Nanobody design against a Pseudoalteromonas luteoviolacea carrier domain

This site posed a problem of mixed chemistry. Its largely helical surface placed leucine, isoleucine and alanine beside basic side chains, with acidic residues in the neighbouring loops. A binder had to cover the nonpolar patches without burying a charge that lacked a partner. The target was a carrier domain-containing protein from Pseudoalteromonas luteoviolacea, possibly a single domain of it, and the binder was a nanobody. All structures and binding outcomes here were computational estimates, and none was measured.

Target sequence: MKDIEQTVLALCQEILNLESVSLQDDFFDIGGDSLSAIKLLSRTDALYGEDALTADALFEDGRLGAVAEFITQNQTATA

Starting nanobody: QVQLQESGGGLVQAGGSLKLSCTASGLTISNFYMGWFRQIARKKREFVASIRRRRGTTNYLDSVKGRFIISRDDAKNTLYLQMNSLKPEDTAVYYCAAFGYYYEGGYGIGLDYWGQGTQVTVSS

Backbone model:
Amino acid sequence: MKDIEQTVLALCQEILNLESVSLQDDFFDIGGDSLSAIKLLSRTDALYGEDALTADALFEDGRLGAVAEFITQNQTATA
Amino acid sequence: QVQLQESGGGLVQAGGSLKLSCTASGLTISNFYMGWFRQIARKKREFVASIRRRRGTTNYLDSVKGRFIISRDDAKNTLYLQMNSLKPEDTAVYYCAAFGYYYEGGYGIGLDYWGQGTQVTVSS
Repeated sequence: MKDIEQTVLALCQEILNLESVSLQDDFFDIGGDSLSAIKLLSRTDALYGEDALTADALFEDGRLGAVAEFITQNQTATA
Repeated sequence: QVQLQESGGGLVQAGGSLKLSCTASGLTISNFYMGWFRQIARKKREFVASIRRRRGTTNYLDSVKGRFIISRDDAKNTLYLQMNSLKPEDTAVYYCAAFGYYYEGGYGIGLDYWGQGTQVTVSS
């Protein structure tokens, strides 16, 4: 969980070109849009497998902590 | 070197159809999150459609749902956009894009590539 949290934060910092982000930030509130969402999804696909994060989940709850939790649950469920 | 080359644009009357192609070299499209974007002069590029790497899950801009169909042919390394029931508001330059991620040794970098664009003009 903490490794996935740190990865999500780092990815969002890079994609959105921000100096810092937190788990409480909402991806779309801090500058995310459809293009940056596709970039995020492409990276989580590469790292955690396709559909580890989904567009529906991201748009439903864009808080970075919630994103990390969604990915974690998908990793744990396949174990 | 990576290259995405769009083709199939042109002038068409409202209600008509066009099929855009995007042929890739230097990358394998089935390893990338592929998409089509469009741009009217000096405005930000607008998302049109995307198709995911392996399972091919598609997403569409609401205003093109039911009219546009994204697809790909992995053997030809080519992405397609079938555009039906075209409207004057669909007039734009259409761009093919590929979004990937290279990860090795705890280090990762985005691999984001764009084509040069193809003009689609829909007359009323």

Residues are numbered sequentially along each chain, not by an antibody scheme. Every mutation was in the binder, and each trial was built on and compared with the running best, initially the starting nanobody.

Trial 1. Tyr33→Trp in CDR1 was paired with Arg52→Tyr in CDR2. Tyr33 had rested on target Ile38, Leu41 and Ser42, while Arg52 had formed salt bridges with target Asp45 and Asp51, touched Glu50 and hydrogen-bonded to the Leu53 backbone. Predicted affinity was lower, and no reliable bound arrangement emerged. Crowding by the larger ring or the loss of charge pairing could each have been responsible.

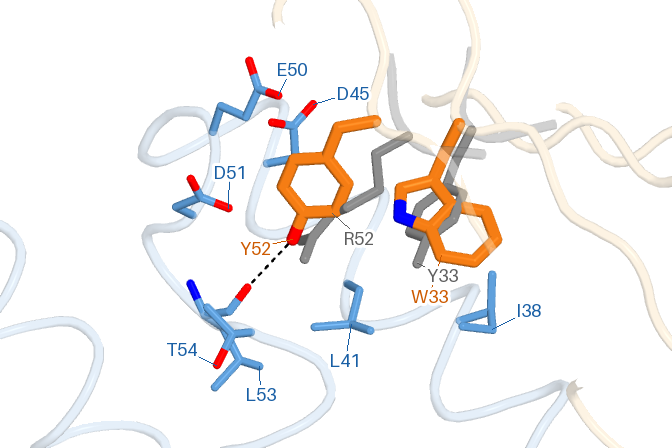
Tyr33→Trp and Arg52→Tyr are shown near target Ile38, Leu41, Asp45 and Asp51, with old side chains gray, new ones orange and target residues blue. In every panel, a dashed line is a polar contact in that particular model; the description keeps to bonds found in a majority of the models.

Trial 2. Tyr101→Lys and Asp112→Gly both altered CDR3. The tyrosine had lain against target Leu11, Arg43, Ala46 and Leu47, and the aspartate had paired with target Lys39 and Arg43. The predicted effect was strongly negative, with the binder's placement left uncertain. Adding a positive charge and removing a negative one beside basic target residues probably caused repulsion, on top of losing the ring.

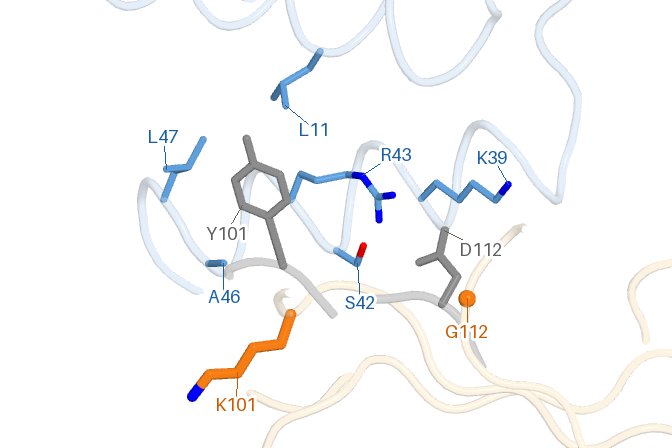
Tyr101→Lys and Asp112→Gly are overlaid on the earlier pose near target Lys39, Arg43, Ala46 and Leu47.

Trial 3. Gly105→Tyr added a ring at a CDR3 position that had no persistent contact with the target. The mutation was predicted to be neutral and was not kept. The tyrosine found no steady partner either, so its extra surface apparently contributed nothing to the interface.

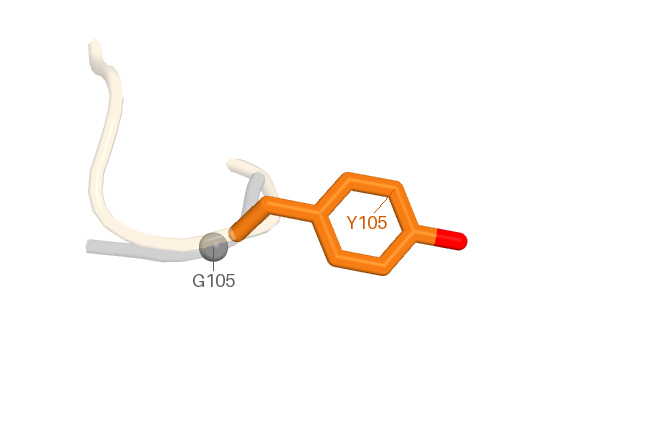
Gly105→Tyr is shown, with no target residue close enough to be drawn.

Trial 4. Tyr101→Asn and Tyr103→Pro replaced two CDR3 rings that both touched target Leu47, with Tyr101 also covering Leu11, Arg43 and Ala46. This variant ranked far worse and could not be positioned with confidence. A small amide would cover that mostly nonpolar patch poorly, and proline might also have distorted the loop.

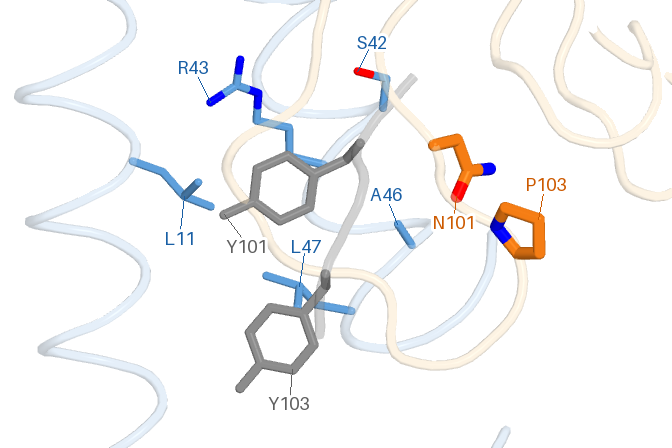
Tyr101→Asn and Tyr103→Pro are shown near target Leu11, Arg43, Ala46 and Leu47.

Trial 5. Tyr101→Glu, made alone, put an acid where the ring had met target Leu11, Arg43, Ala46 and Leu47. It was predicted to be deleterious, and the modelled complex was unreliable. Although glutamate could in principle pair with Arg43, the result suggested that nonpolar coverage mattered more here than a complementary charge.

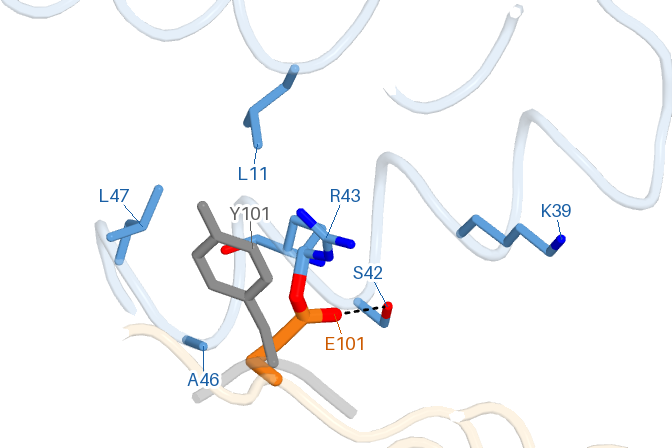
Tyr101→Glu is shown near target Leu11, Arg43, Ala46 and Leu47.

Trial 6. Tyr33→His in CDR1 came with Gly110→Gln in CDR3. Tyr33 had covered target Ile38, Leu41 and Ser42, whereas Gly110 had only grazed target Glu14 and Arg43. Predicted affinity was much lower, with no dependable geometry to inspect. Histidine may have been too polar for the aliphatic patch, or the loop may have needed glycine's flexibility.

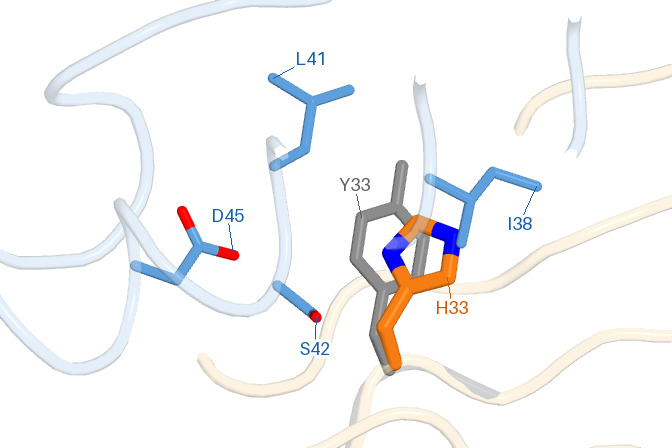
Tyr33→His is overlaid on the earlier pose near target Ile38, Leu41 and Ser42.

Trial 7. Arg55→Tyr changed a CDR2 residue that had a salt bridge to target Asp51, along with packing and a backbone hydrogen bond to Glu50. The swap was predicted to be tolerated, without a gain, so the running best stood. Tyrosine kept both interactions with Glu50 and gave up the salt bridge, which suggested that this charge pair was dispensable.

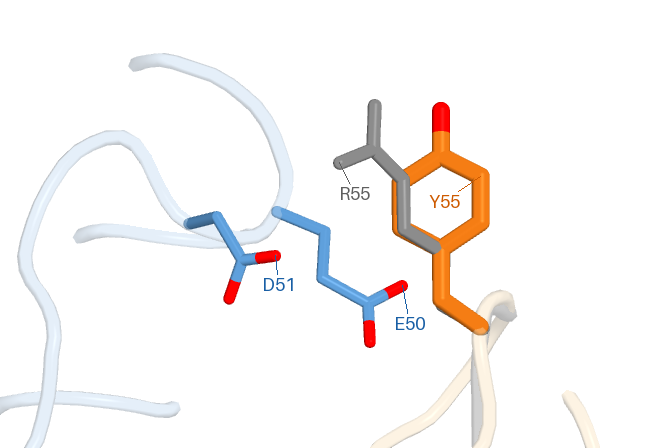
Arg55→Tyr is shown beside target Glu50 and Asp51.

Trial 8. Gly100→Ser and Tyr101→Arg changed adjacent CDR3 residues. The glycine had brushed target Ser42 and Arg43, next to the tyrosine's patch of Leu11, Arg43, Ala46 and Leu47. Together they were predicted to be severely damaging, and the binding mode was unresolved. The new arginine plausibly repelled target Arg43, while serine may have lacked room.

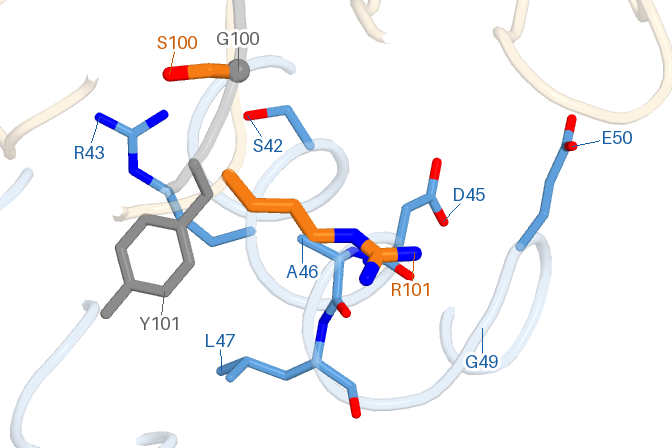
Gly100→Ser and Tyr101→Arg are overlaid on the earlier pose near target Ser42, Arg43, Ala46 and Leu47.

Trial 9. Arg53→Ser in CDR2 accompanied Tyr101→Thr in CDR3. Arg53 had made only marginal contact with target Asp45, Ala46 and Glu50, while Tyr101 had packed against the patch around Leu47. The pair ranked worse and gave no trustworthy complex. Losing the ring was the likelier cause, given trial 5, but the serine's own effect could not be separated.

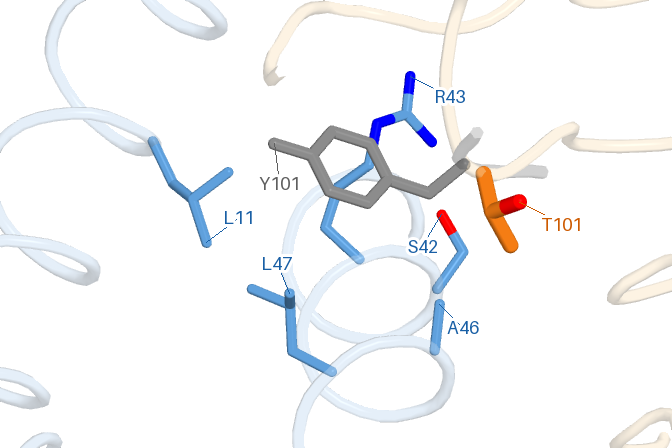
Tyr101→Thr is shown near target Leu11, Arg43, Ala46 and Leu47.

Trial 10. Ser50→Trp and Arg55→Lys were combined in CDR2. Ser50 had lightly touched target Ile38, and Arg55 had engaged target Glu50 and Asp51. The predicted effect was strongly negative, and the binder had no well-defined placement. Lysine preserved the charge, and even tyrosine had been tolerated at 55, so suspicion fell mainly on tryptophan's bulk in a space sized for serine.

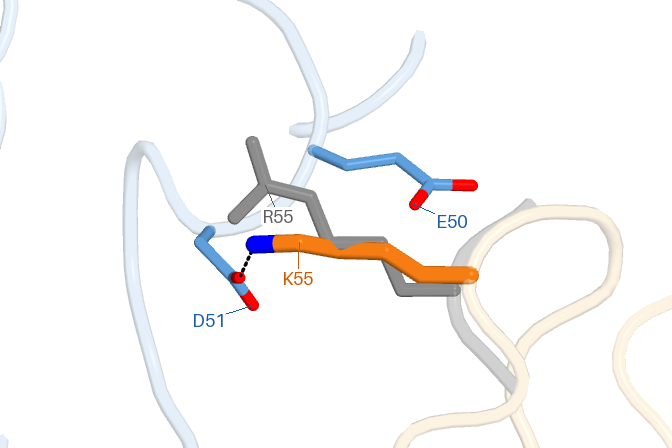
Arg55→Lys is shown beside target Glu50 and Asp51.

Trial 11. Tyr33→Leu in CDR1 was made with Tyr103→His in CDR3. The first tyrosine had contacted target Ile38, Leu41 and Ser42, and the second Leu47. Predicted affinity was higher, and this variant became the running best. Both new side chains kept their predecessors' partners, so the contacts alone did not explain the gain. Leucine may have fitted the aliphatic surface more snugly, but neither mutation could be credited individually.

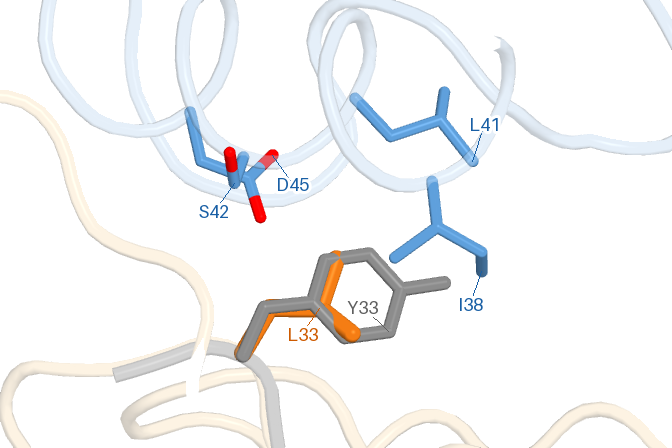
Tyr33→Leu is shown near target Ile38, Leu41 and Ser42.

Trial 12. Phe99→Ser and Tyr101→Phe were introduced into CDR3. Phe99 had sat against target Leu35, Ile38 and Lys39, and Tyr101 against the patch around Ala46 and Leu47. The design ranked far worse, with no credible bound structure. Position 101 lost only a hydroxyl, so removing the ring at 99 seemed the greater injury, though a role for that hydroxyl was not excluded.

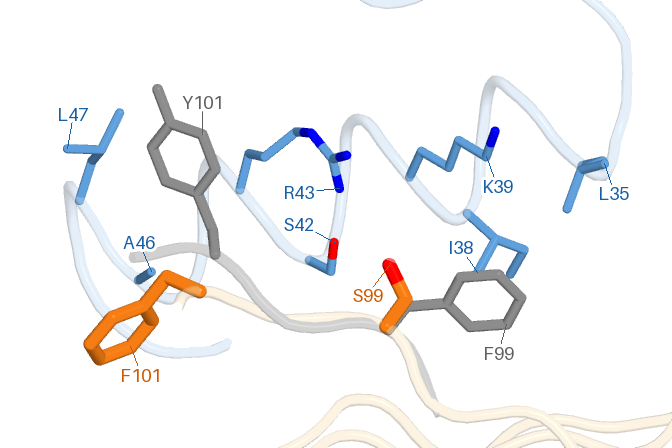
Phe99→Ser and Tyr101→Phe are overlaid on the earlier pose near target Leu35, Ile38, Lys39 and Leu47.

Trial 13. Phe99→Trp and Gly100→Lys enlarged neighbouring CDR3 residues. The phenylalanine had packed against target Leu35, Ile38 and Lys39, and the glycine had skimmed Ser42 and Arg43. These mutations were predicted to be highly deleterious, leaving the docking uncertain. Either could have overfilled the space against the helix, and the lysine also brought positive charge toward a basic surface.

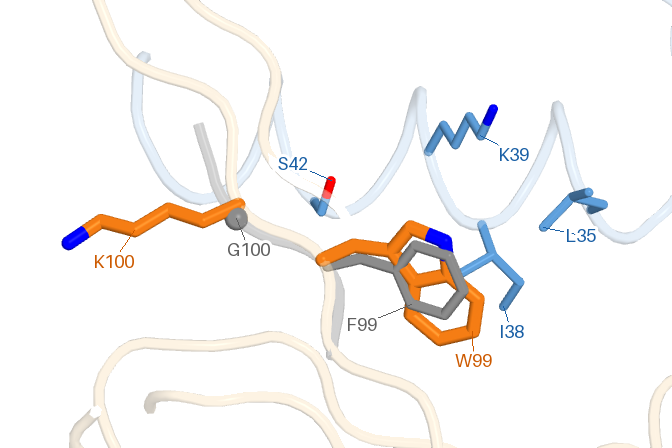
Phe99→Trp and Gly100→Lys are overlaid on the earlier pose near target Leu35, Ile38, Lys39 and Ser42.

Trial 14. Arg53→Ser was tested alone in CDR2. In the running best, this arginine met target Glu50 through a salt bridge, packing and a backbone hydrogen bond. The mutation was predicted to be beneficial and was carried forward with Leu33 and His103. Serine retained the backbone bond and replaced the salt bridge with a hydrogen bond to Glu50. A short side chain may have been cheaper to immobilise, or may have eased repulsion in this arginine-rich loop. The result also pointed to Tyr101→Thr as the liability in trial 9.

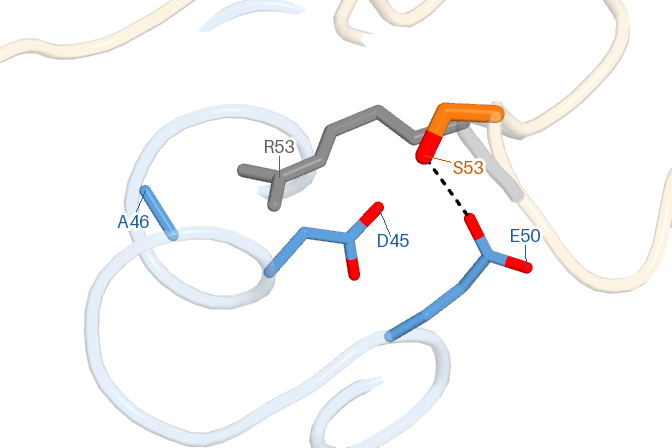
Arg53→Ser is shown near target Asp45, Ala46 and Glu50.

Trial 15. Ser53→Arg and His103→Tyr restored two starting residues. Ser53 had hydrogen-bonded to target Glu50, and His103 had touched target Ala46 and Leu47. Predicted affinity was lower, so the running best was retained. Arg53 regained its salt bridge, but Tyr103 reached only Leu47. Elsewhere, binder Lys44 lost its salt bridge to target Asp33, and binder Arg52 and Arg55 stopped packing against Glu50. The interface seemed to have shifted, consistent with a preference for serine at 53, while histidine's contribution remained unclear.

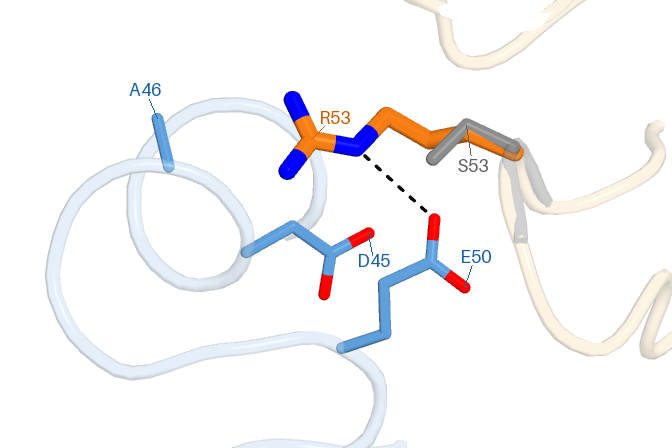
Ser53→Arg is shown near target Asp45, Ala46 and Glu50.

Trial 16. Ser50→Asp in CDR2 was combined with Phe99→Leu in CDR3. Both original residues had met target Ile38, the serine only faintly, and Phe99 had also covered Leu35 and Lys39. The predicted effect was strongly negative, and no convincing complex formed in the model. A carboxylate beside isoleucine would probably be costly to bury, and leucine may not have filled the ring's space.

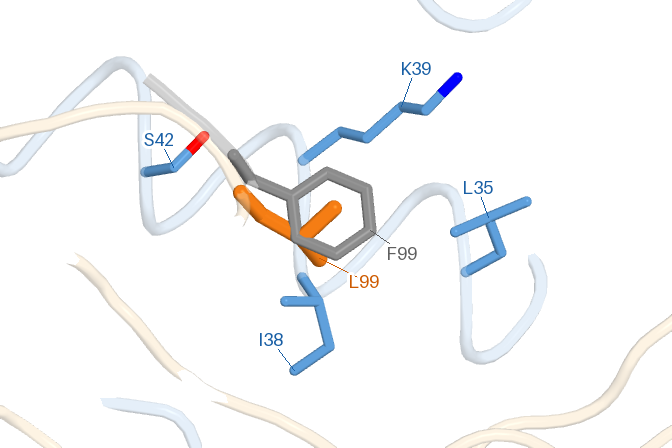
Phe99→Leu is shown near target Leu35, Ile38 and Lys39.

Trial 17. Arg54→Tyr in CDR2 was paired with Asp112→Gly in CDR3. Arg54 had contacted target Glu50 through packing and a backbone hydrogen bond, and Asp112 had formed a salt bridge with target Arg43. The combination was predicted to be severely damaging, and its orientation on the target was indeterminate. As in trial 2, removing the acid may have left the basic surface uncompensated, although a second mutation clouded both results.

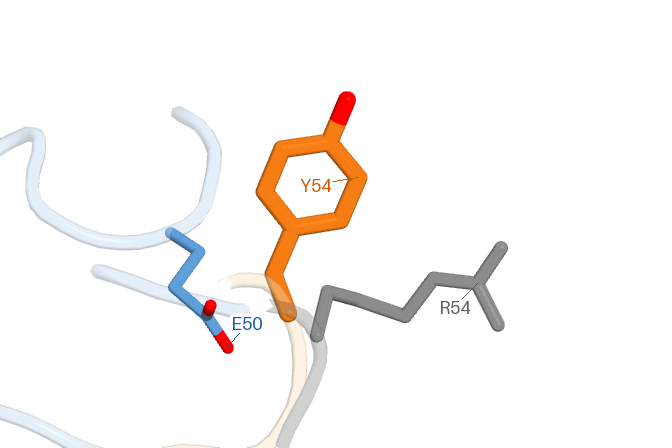
Arg54→Tyr is overlaid on the earlier pose beside target Glu50.

Trial 18. Arg52→Ser and Asn59→Trp both changed CDR2. Arg52 had formed salt bridges with target Asp45 and Asp51, packed against Glu50 and Asp51, and hydrogen-bonded to the Leu53 backbone. Asn59 had scarcely reached target Ala55. The variant ranked better and became the running best. Trp59 spread across target Ser34, Ala37, Ile38, Ala55 and Phe59, while Ser52 touched and hydrogen-bonded to Glu50. Binder Asp112 gained a salt bridge to target Lys39, and binder Ser53 kept only its backbone bond to Glu50. Newly buried nonpolar surface plausibly outweighed the lost salt bridges, but the two mutations were not tested apart.

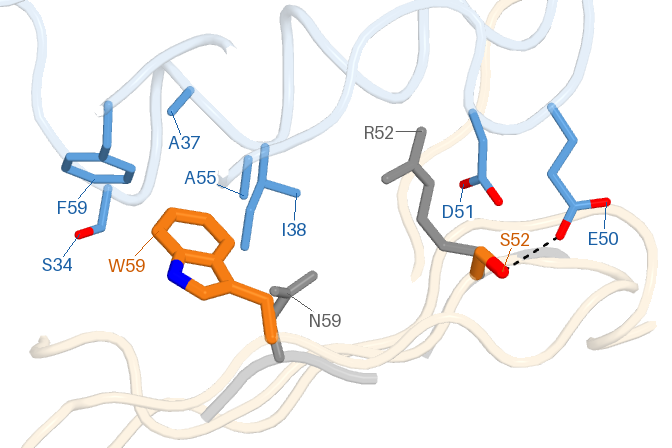
Arg52→Ser and Asn59→Trp are shown near target Ser34, Ala37, Ile38, Glu50, Ala55 and Phe59.

The best design overall came from trial 18 and carried Tyr33→Leu, Arg52→Ser, Arg53→Ser, Asn59→Trp and Tyr103→His. Its predicted affinity was much higher than that of the start, and its interface was modelled with confidence.

Final nanobody: QVQLQESGGGLVQAGGSLKLSCTASGLTISNFLMGWFRQIARKKREFVASISSRRGTTWYLDSVKGRFIISRDDAKNTLYLQMNSLKPEDTAVYYCAAFGYYHEGGYGIGLDYWGQGTQVTVSS

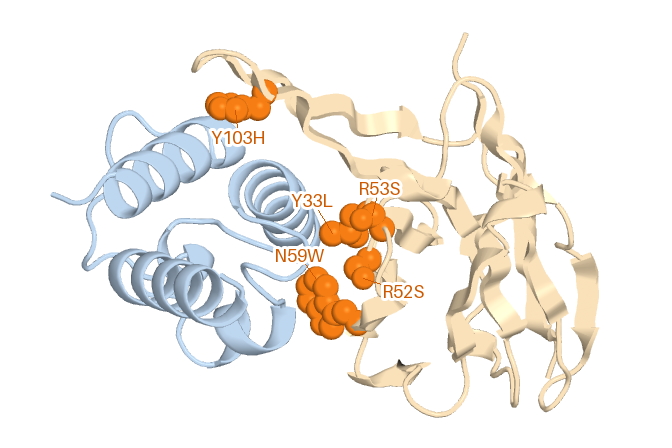
The whole final complex is shown with the target pale blue, the binder pale orange and the side chains that differ from the start as orange spheres.

The predictions favored broad nonpolar coverage centred on target Leu35 and Ile38. The binder supplied it through Leu33, Phe99 and framework residues Phe37, Phe47 and Trp114, with Trp59 extending it toward target Ala55 and Phe59. Binder Tyr101 covered target Arg43, Ala46 and Leu47, with His103 alongside. Every variant that replaced Phe99 or Tyr101 ranked worse, although only Tyr101→Glu was tested alone, so both rings appeared worth keeping.

Around this core, the predictions favored an acid at binder position 112 facing target Lys39 or Arg43, and binder Lys44 paired with target Asp33. Target Glu50 was well served by serines at binder positions 52 and 53 and backbone hydrogen bonds from 53 to 55, with binder Thr57 and Arg55 meeting Asp51. This acidic loop did not appear to need every available salt bridge. The changes to avoid, mostly inferred from paired mutations, were small or charged residues in place of the rings at 99 and 101, added bulk or charge at 50 and 100, and loss of the acid at 112.